A surface crowded with carboxylates poses a chemical problem: these groups are well hydrated, so a binder must replace the water it displaces with salt bridges and hydrogen bonds while finding something nonpolar to rest on. The target here, a 2Fe-2S ferredoxin, presents such a surface to a helical minibinder of 75 residues.

Target: MPKIVILPHQDLCPDGAVLEANSGETILDAALRNGIEIEHACEKSCACTTCHCIVREGFDSLPESSEQEDDMLDKAWGLEPESRLSCQARVTDEDLVVEIPRYTINHAREH

Starting binder: SKEDLEMLRVKQLRARFWEMKMFEYGRNFRNAVAAGASQDEVMRKRARHMKARAKFQVSRAMAMEYERMVEAKAQ

Predicted complex (target, then binder):
């Protein structure tokens, strides 16, 4: 079973976490199943950026993001080359290291 | 300041994201042409590629503008 290492996050997992994921499961679903409550305001419909995460290791193992996901990521504060929406990124056979952004929409200013 | 440098890095990484997408969508377009895909599919992939190129150009320009502002403050 692939593992997801969640880097330390002050609010969600101050010491980080190591999760076991099922292949084909989204990063978000694996996190939620383990009590790490990543925001998902649009309820996983790829219509918001609150589930934004950065895949620090294993990014190339993930199925490619759709144009819909990429267009939505364009609205995210703190977009990076390895950014994904955790509700869309499905784990394959490789382990991942994931960072959850520490800022909110209020902190990041909309413009 | 530290916050200014952090924001500059954020803008640079955004430009890098669209640079990578520009290359990805460009490959998808070229592969569709080579495979003899329908004209409609080829044109959709071309439009997607051109959109990513435009987003890269804008995000790169914004990062460069921000960099100039940060450098001016450091003097």
């Amino acid at each position: 079973m692939p593992k997801i290492v969640i880097l330390p996050h002050q609010d969600l997992c101050p010491d980080g976490a190591v999760l076991e994921a099922n292949s084909g499961e989204t990063i978000l679903d694996a996190a939620l199943r383990n009590g790490i409550e990543i925001e998902h305001a649009c309820e996983k419909s790829c219509a918001c950026t609150t589930c934004h995460c950065i895949v620090r290791e294993g990014f190339d193992s993930l199925p490619e993001s759709s144009e819909q996901e990429d267009d939505m990521l364009d609205k995210a504060w703190g977009l990076e080359p390895e950014s994904r929406l955790s509700c869309q990124a499905r784990v394959t056979d490789e382990d991942l290291v994931v960072e959850i952004p520490r800022y909110t929409i209020n902190h990041a200013r909309e413009h | 300041s530290k916050e200014d440098l952090e924001m500059l890095r954020v803008k640079q990484l955004r430009a890098r994201f669209w640079e990578m997408k520009m290359f990805e969508y460009g490959r998808n377009f070229r592969n569709a042409v080579a495979a003899g895909a329908s004209q409609d599919e080829v044109m959709r992939k071309r439009a997607r590629h051109m959109k990513a190129r435009a987003k890269f150009q804008v995000s790169r320009a914004m990062a460069m503008e921000y960099e100039r502002m940060v450098e001016a403050k450091a003097q």

On the target, helical Glu67, Asp70, Asp71 and Asp74 form an acidic stretch, with Glu64 in a loop just before it. Leu73 and the loop residues Trp77, Leu79 and Pro81 supply nonpolar surface. The binder approaches with its first helix, supported by Arg48, Lys51 and Lys55 from its second. Throughout, residues numbered 55 or below are the binder's, and those from 59 upward are the target's.

All structures and binding outcomes here are computed, and none has been tested experimentally. Each round modifies the current lead, the best design so far, which is initially the starting binder.

## Round 1: Positions 13, 14 and 16

With Leu13Phe, Arg14Phe and Arg16Gln, the binder is predicted to bind the target far less readily. In the current lead, Leu13 and Arg16 rest against the target's Pro81, while Arg14 pairs with Asp74 and hydrogen bonds to the backbone of Asp74 and Ala76. The variant has no reliable placement on the target. Two new rings may crowd the loop, and two positive charges are gone, but these effects cannot be separated.

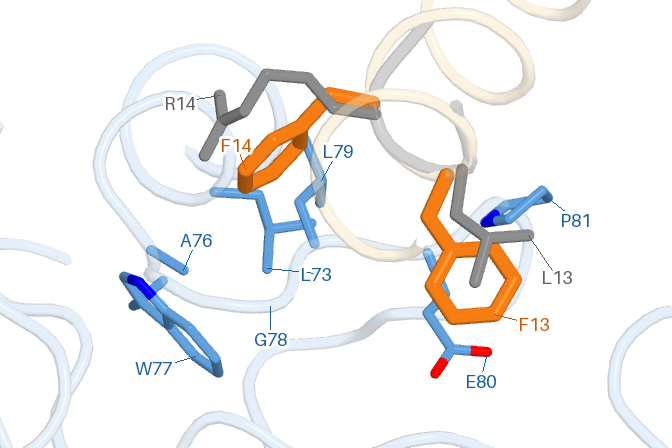
Arg14Phe and Leu13Phe are laid onto the earlier pose near the target's Leu79, Glu80 and Pro81, with old side chains gray, new ones orange and target residues blue. Dashes in these pictures mark polar contacts in a single prediction; a bond that most other predictions lack is treated as absent in the text.

## Round 2: Positions 5 and 13

For the Leu5Glu and Leu13Asn variant, the computed result is approximate parity with the current lead, which stays. Position 5 makes no lasting target contact with either side chain. Asn13 keeps leucine's contact with Glu80 but lets go of Pro81, and Lys51 gains a salt bridge to Glu67. Position 13 apparently need not be hydrophobic.

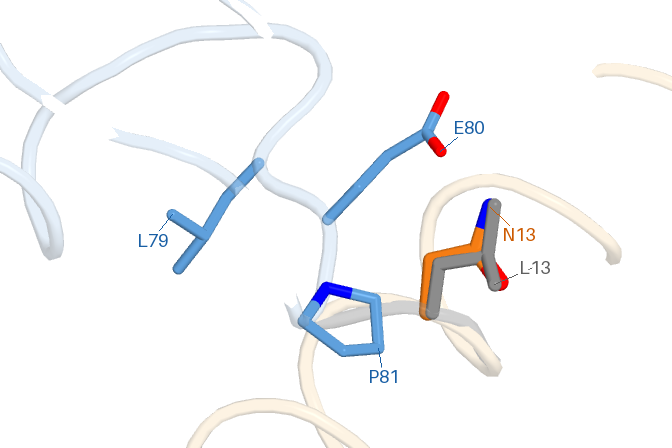
Leu13Asn is shown beside the target's Leu79, Glu80 and Pro81.

## Round 3: Positions 20, 24 and 55

Together, Met20Phe, Glu24Asp and Lys55Phe make for a much worse predicted binder. No dependable pose emerges. Phenylalanine cannot reproduce Lys55's salt bridge to the target's Asp74, and Asp24 retains the negative charge that sat near Glu64. A rigid ring may also fit poorly where Met20 met Pro81.

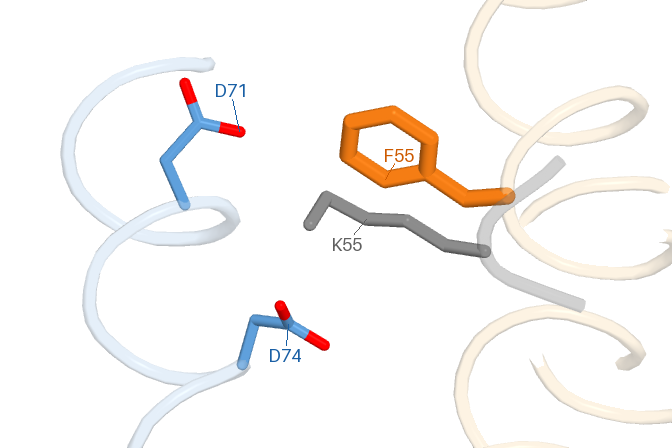
Lys55Phe is shown with the target's Asp71 and Asp74.

## Round 4: Positions 7, 13 and 14

Carrying Met7Asn, Leu13Phe and Arg14Asn, the binder is expected to engage the target much less readily. The model cannot place it with confidence. Short, polar asparagines stand in for Met7, which lay against Trp77, and Arg14, which reached Asp74. Leu13Phe has now appeared in two large losses, though both also remove Arg14.

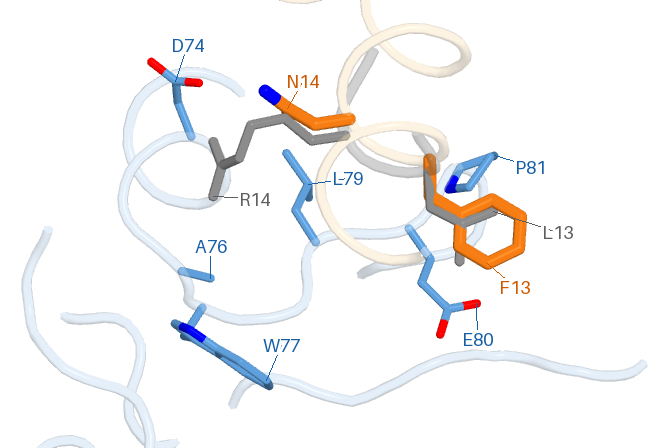
Arg14Asn and Leu13Phe are overlaid on the earlier pose near the target's Asp74, Leu79 and Pro81.

## Round 5: Positions 25 and 48

Modelled binding for Tyr25Arg with Arg48Trp shows a loss relative to the current lead. Arg25 turns tyrosine's hydrogen bond to Asp70 into a salt bridge, while Trp48 reduces arginine's salt bridge with Glu67 to a hydrogen bond. Lys51 picks up Glu67, and Phe17 loses touch with Asp70. Where a positive charge sits seems to matter, since the binder's net charge is unchanged.

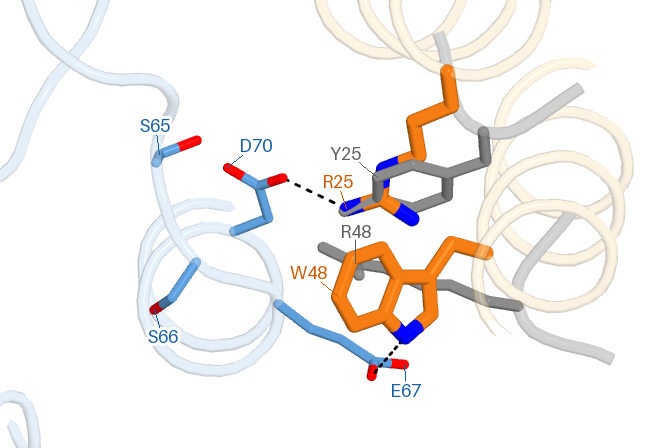
Arg48Trp and Tyr25Arg are shown with the target's Ser65, Ser66, Glu67 and Asp70.

## Round 6: Positions 20 and 51

Met20Tyr and Lys51Arg make for a worse binder in the prediction. Tyr20 still rests on Pro81, and Arg51 still pairs with Asp71. Elsewhere, Arg14 settles against Asp74 but gives up its hydrogen bond to the Ala76 backbone. Such small contact changes do not clearly explain the loss.

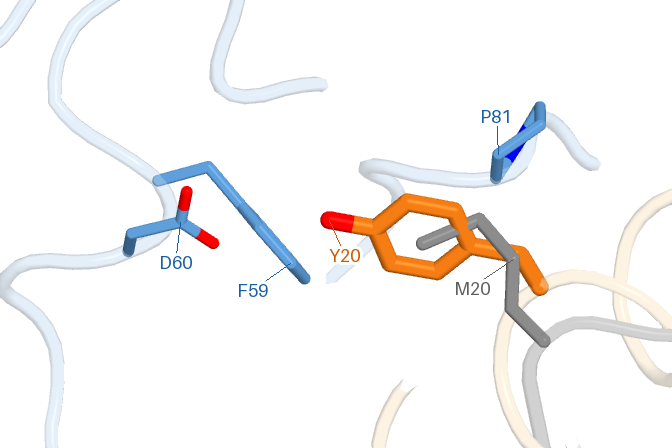
Met20Tyr is shown near the target's Phe59, Asp60 and Pro81.

## Round 7: Positions 17 and 24

With Phe17Ile and Glu24Thr, the binder is predicted to bind less readily. Phe17 spans the target's Asp70, Leu73, Leu79, Glu80 and Pro81, whereas the smaller isoleucine reaches only the last three. Thr24 removes a like charge beside Glu64, and in a shifted pose Asn28 and Arg48 both engage that glutamate. However, Arg14 leaves Leu79, Lys21 loses its hydrogen bond to Ser65, and Arg48 loses its salt bridge to Glu67. The lost packing plausibly outweighs the electrostatic relief.

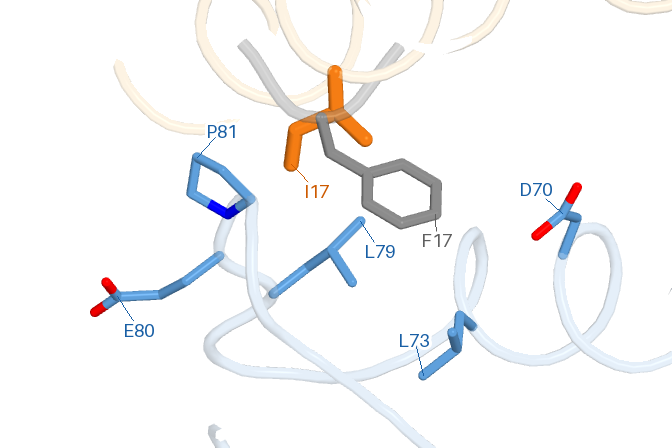
Phe17Ile is shown among the target's Asp70, Leu73, Leu79, Glu80 and Pro81.

## Round 8: Positions 13 and 48

The computed result for Leu13Glu with Arg48Gln is a large loss against the current lead. No credible pose is found. Glu13 puts a carboxylate where leucine touched the target's Glu80, and Gln48 cannot form arginine's salt bridge to Glu67. Both make the binder more negative, which probably suits this acidic site poorly.

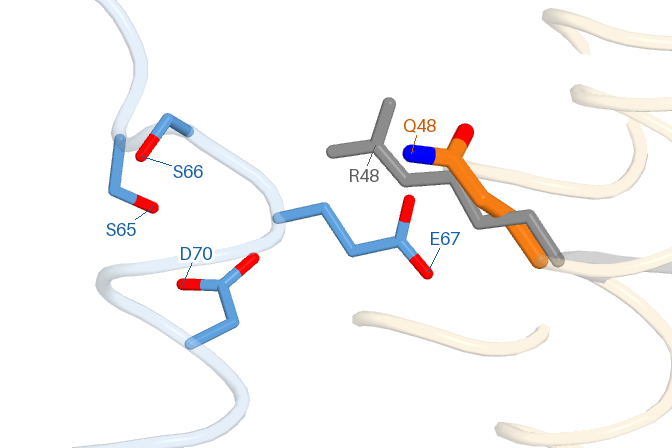
Arg48Gln is laid onto the earlier pose beside the target's Ser65, Ser66, Glu67 and Asp70.

## Round 9: Positions 14, 18 and 24

Arg14Met, Trp18Ile and Glu24Gln yield a far poorer predicted binder. Its position on the target is uncertain. In the current lead, Trp18 lies against Asp70 and Asp74 and hydrogen bonds to the latter, combining a broad surface with a donor that isoleucine lacks. Met14 removes another partner of Asp74, and neutralizing position 24 does not rescue the combination.

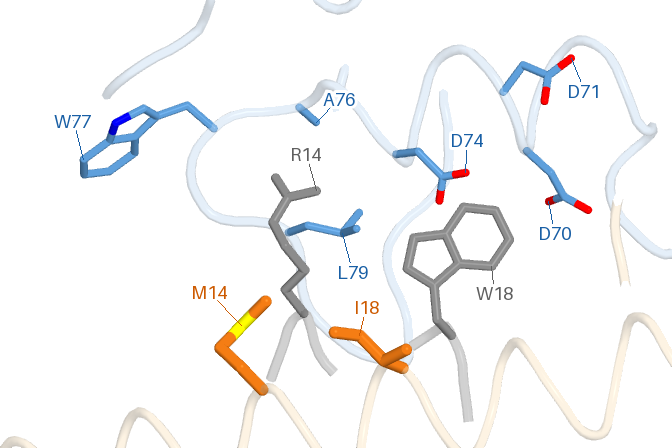
Arg14Met and Trp18Ile are shown with the target's Asp70, Asp74 and Leu79.

## Round 10: Positions 21 and 51

Given Lys21Pro and Lys51Arg, the binder is expected to bind far less readily. The model offers no trustworthy pose. Lys21 bridged the target's Ser65 and Asp70, and proline both removes that charge and tends to distort a helix. It is the likelier cause, because Arg51 was compatible with a defined pose in round 6.

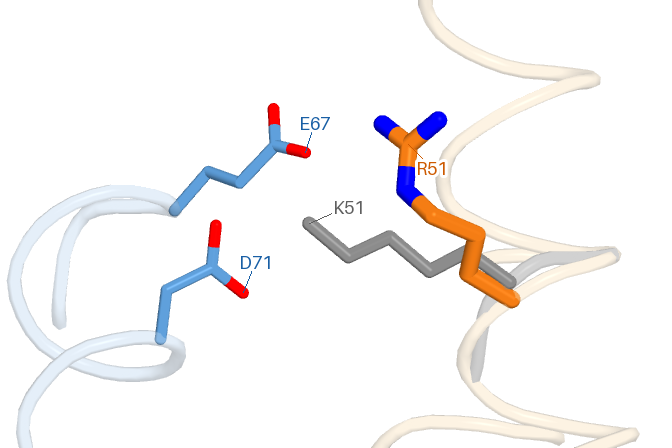
Lys51Arg is overlaid on the earlier pose near the target's Glu67 and Asp71.

## Round 11: Positions 14, 17 and 55

For Arg14Gln, Phe17Tyr and Lys55Leu, modelled binding falls far below the current lead. The complex is again poorly defined. Both salt-bridge partners of the target's Asp74 disappear at once, and Tyr17 brings a hydroxyl toward the largely nonpolar patch around Leu73 and Leu79. Either could be costly.

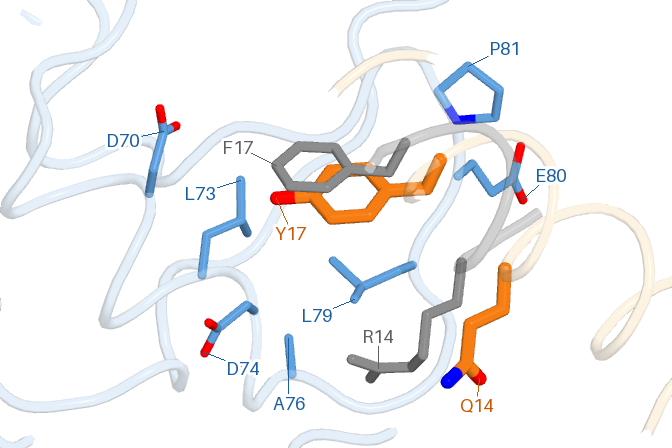
Phe17Tyr and Arg14Gln are shown with the target's Leu73, Asp74, Leu79 and Pro81.

## Round 12: Positions 13, 14 and 24

Leu13Asn, Arg14Val and Glu24Val make for a better predicted binder, and all three enter the current lead. Asn13 touches Glu80 as in round 2. Val14 keeps contact with Leu79 but gives up arginine's polar bonds, so Arg14 is not indispensable.

Val24 only grazes the target's Glu64, which now gains contact with Tyr25, a hydrogen bond from Asn28 and a salt bridge from Arg48. In exchange, Arg48 loses its salt bridge to Glu67, Phe17 leaves Asp70, and Met20 leaves Pro81. Removing the repulsion at position 24 may open Glu64 to these partners, as in round 7, but here with Phe17 retained. No variant isolates that effect.

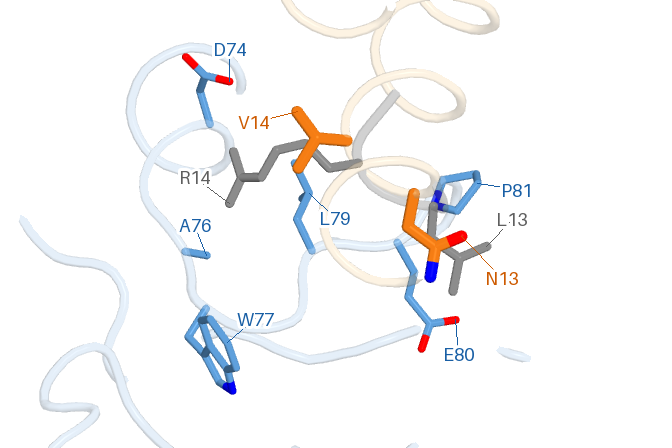
Arg14Val and Leu13Asn are shown beside the target's Asp74, Leu79, Glu80 and Pro81.

## Round 13: Positions 14 and 16

With Val14Arg and Arg16Glu, the binder is predicted to bind about as before, and neither replacement is kept. Arg14 recovers its salt bridge to Asp74 and its backbone hydrogen bonds to Asp74 and Ala76. Position 16 merely brushes Pro81 with either side chain. Perhaps the restored bonds add little, or perhaps the new acid offsets them.

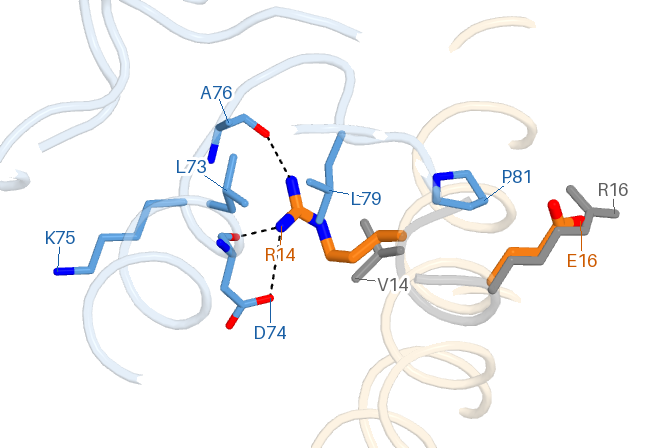
Val14Arg and Arg16Glu are shown with the target's Asp74, Ala76, Leu79 and Pro81.

## Round 14: Positions 7, 16 and 25

The computed outcome of Met7Ser, Arg16Val and Tyr25His is a loss relative to the current lead. Ser7 does not hold methionine's contact with Trp77. His25 hydrogen bonds to Glu64 but loses tyrosine's bond to Asp70, and Arg48 no longer pairs with Glu64. Phe17 trades Glu80 for Asp70. Val16 and Asn13 now rest on Pro81, which apparently does not compensate.

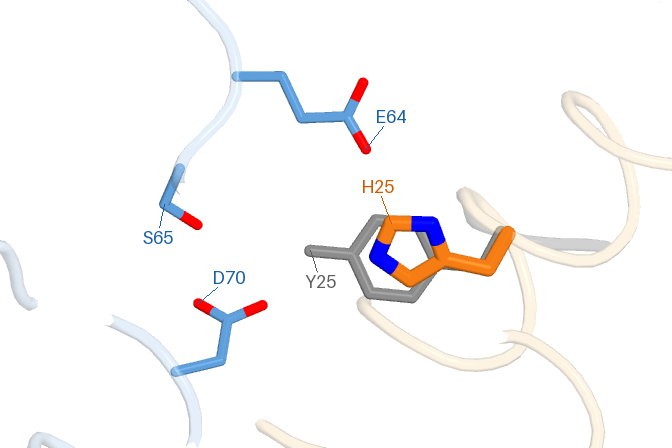
Tyr25His is shown with the target's Glu64, Ser65 and Asp70.

## Round 15: Positions 10 and 14

Val10Met and Val14Arg make for a better binder in the model, and both join the current lead. Val10 had no persistent contact in the previous lead, whereas the longer, flexible methionine reaches the ring of the target's Trp77. Arg14 restores the Asp74 salt bridge while staying against Leu79. Since Val14Arg brought no gain in round 13, Met10 is a plausible contributor, although Arg16Glu clouds that comparison.

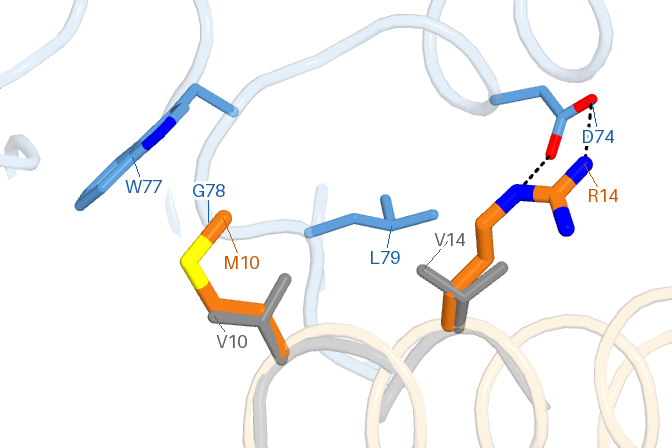
Val14Arg and Val10Met are shown with the target's Asp74, Trp77 and Leu79.

## Round 16: Positions 16, 18 and 21

With Arg16Phe, Trp18Lys and Lys21Tyr, the binder is expected to bind much less readily. No convincing pose remains. Arg16 had little contact to lose, but Trp18 and Lys21 both lay against the target's Asp70, and Lys21 formed a salt bridge with it. Exchanging the places of ring and amine probably spoils that fit.

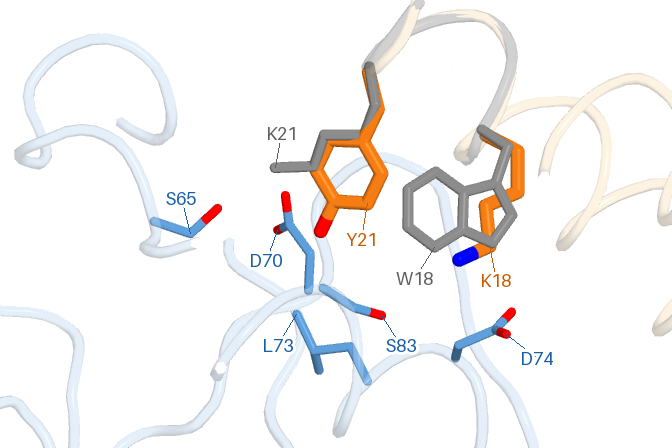
Lys21Tyr and Trp18Lys are laid onto the earlier pose near the target's Ser65, Asp70 and Asp74.

## Round 17: Positions 17 and 48

For Phe17Ile with Arg48Gln, predicted binding drops far below the current lead. Ile17 again misses Leu73. Arg48 had become a hub, pairing with Glu64 and Asp70, hydrogen bonding to the backbone of Ser65 and Ser66, and lying along Ser66 and Glu67. Gln48 engages only Glu67. Met20 also leaves Phe59 and Tyr25 leaves Glu64, losses that new contacts from Asn13 to the Leu79 backbone and Arg14 to Asp74 do not appear to offset.

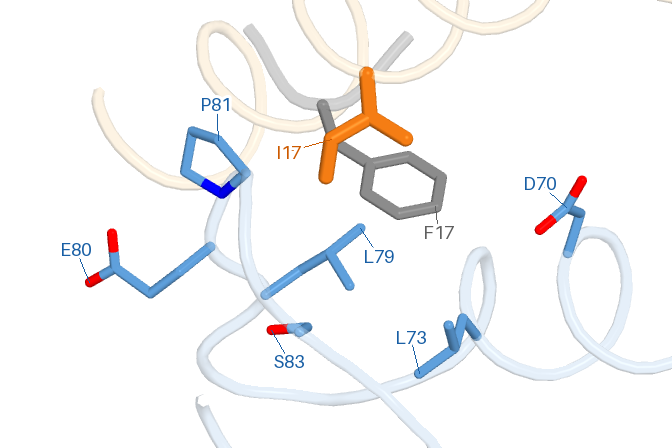
Phe17Ile is shown with the target's Leu73, Leu79, Glu80 and Pro81.

## The resulting design

The best design is the lead from round 15, predicted to bind far better than the start and with a confidently modelled interface. Its net replacements are Val10Met, Leu13Asn and Glu24Val, with Arg14 removed and later restored.

Final binder: SKEDLEMLRMKQNRARFWEMKMFVYGRNFRNAVAAGASQDEVMRKRARHMKARAKFQVSRAMAMEYERMVEAKAQ

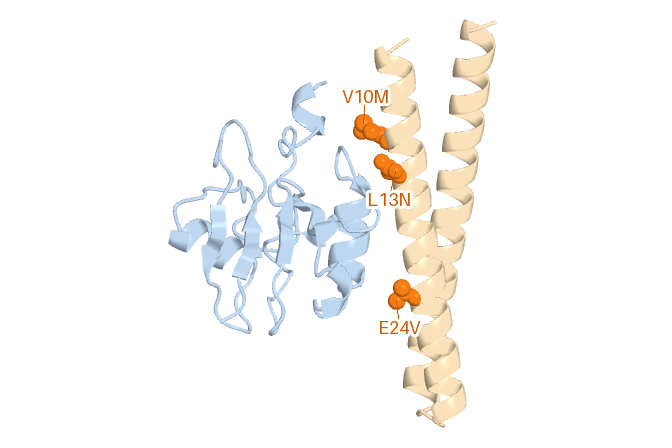
The whole final complex is shown with the target pale blue, the binder pale orange and side chains that differ from the start as orange spheres.

## What this target wants

The predictions favor a binder that covers the target's nonpolar patch with well-fitted side chains: Phe17 across Leu73, Leu79 and Pro81, Met10 against Trp77, and Met20 against Phe59. Along the acidic stretch they favor positive charges in particular places: Arg48 for Glu64, Asp70 and the intervening backbone, Lys21 for Asp70, Lys51 for Glu67 and Asp71, and Lys55 and Arg14 for Asp74. Trp18 and Tyr25 add aromatic surfaces that also donate hydrogen bonds to carboxylates. A neutral residue at position 24 appears to leave Glu64 available to Tyr25, Asn28 and Arg48. Position 13 accepts a small polar residue, and position 14 can tolerate valine.

The predictions disfavor acids facing the target's Glu64 or Glu80, proline within the binding helix, a smaller side chain at position 17, and giving up Trp18, Lys21, Arg48 or Lys55. Every round combines replacements, so these position-by-position preferences remain inferences.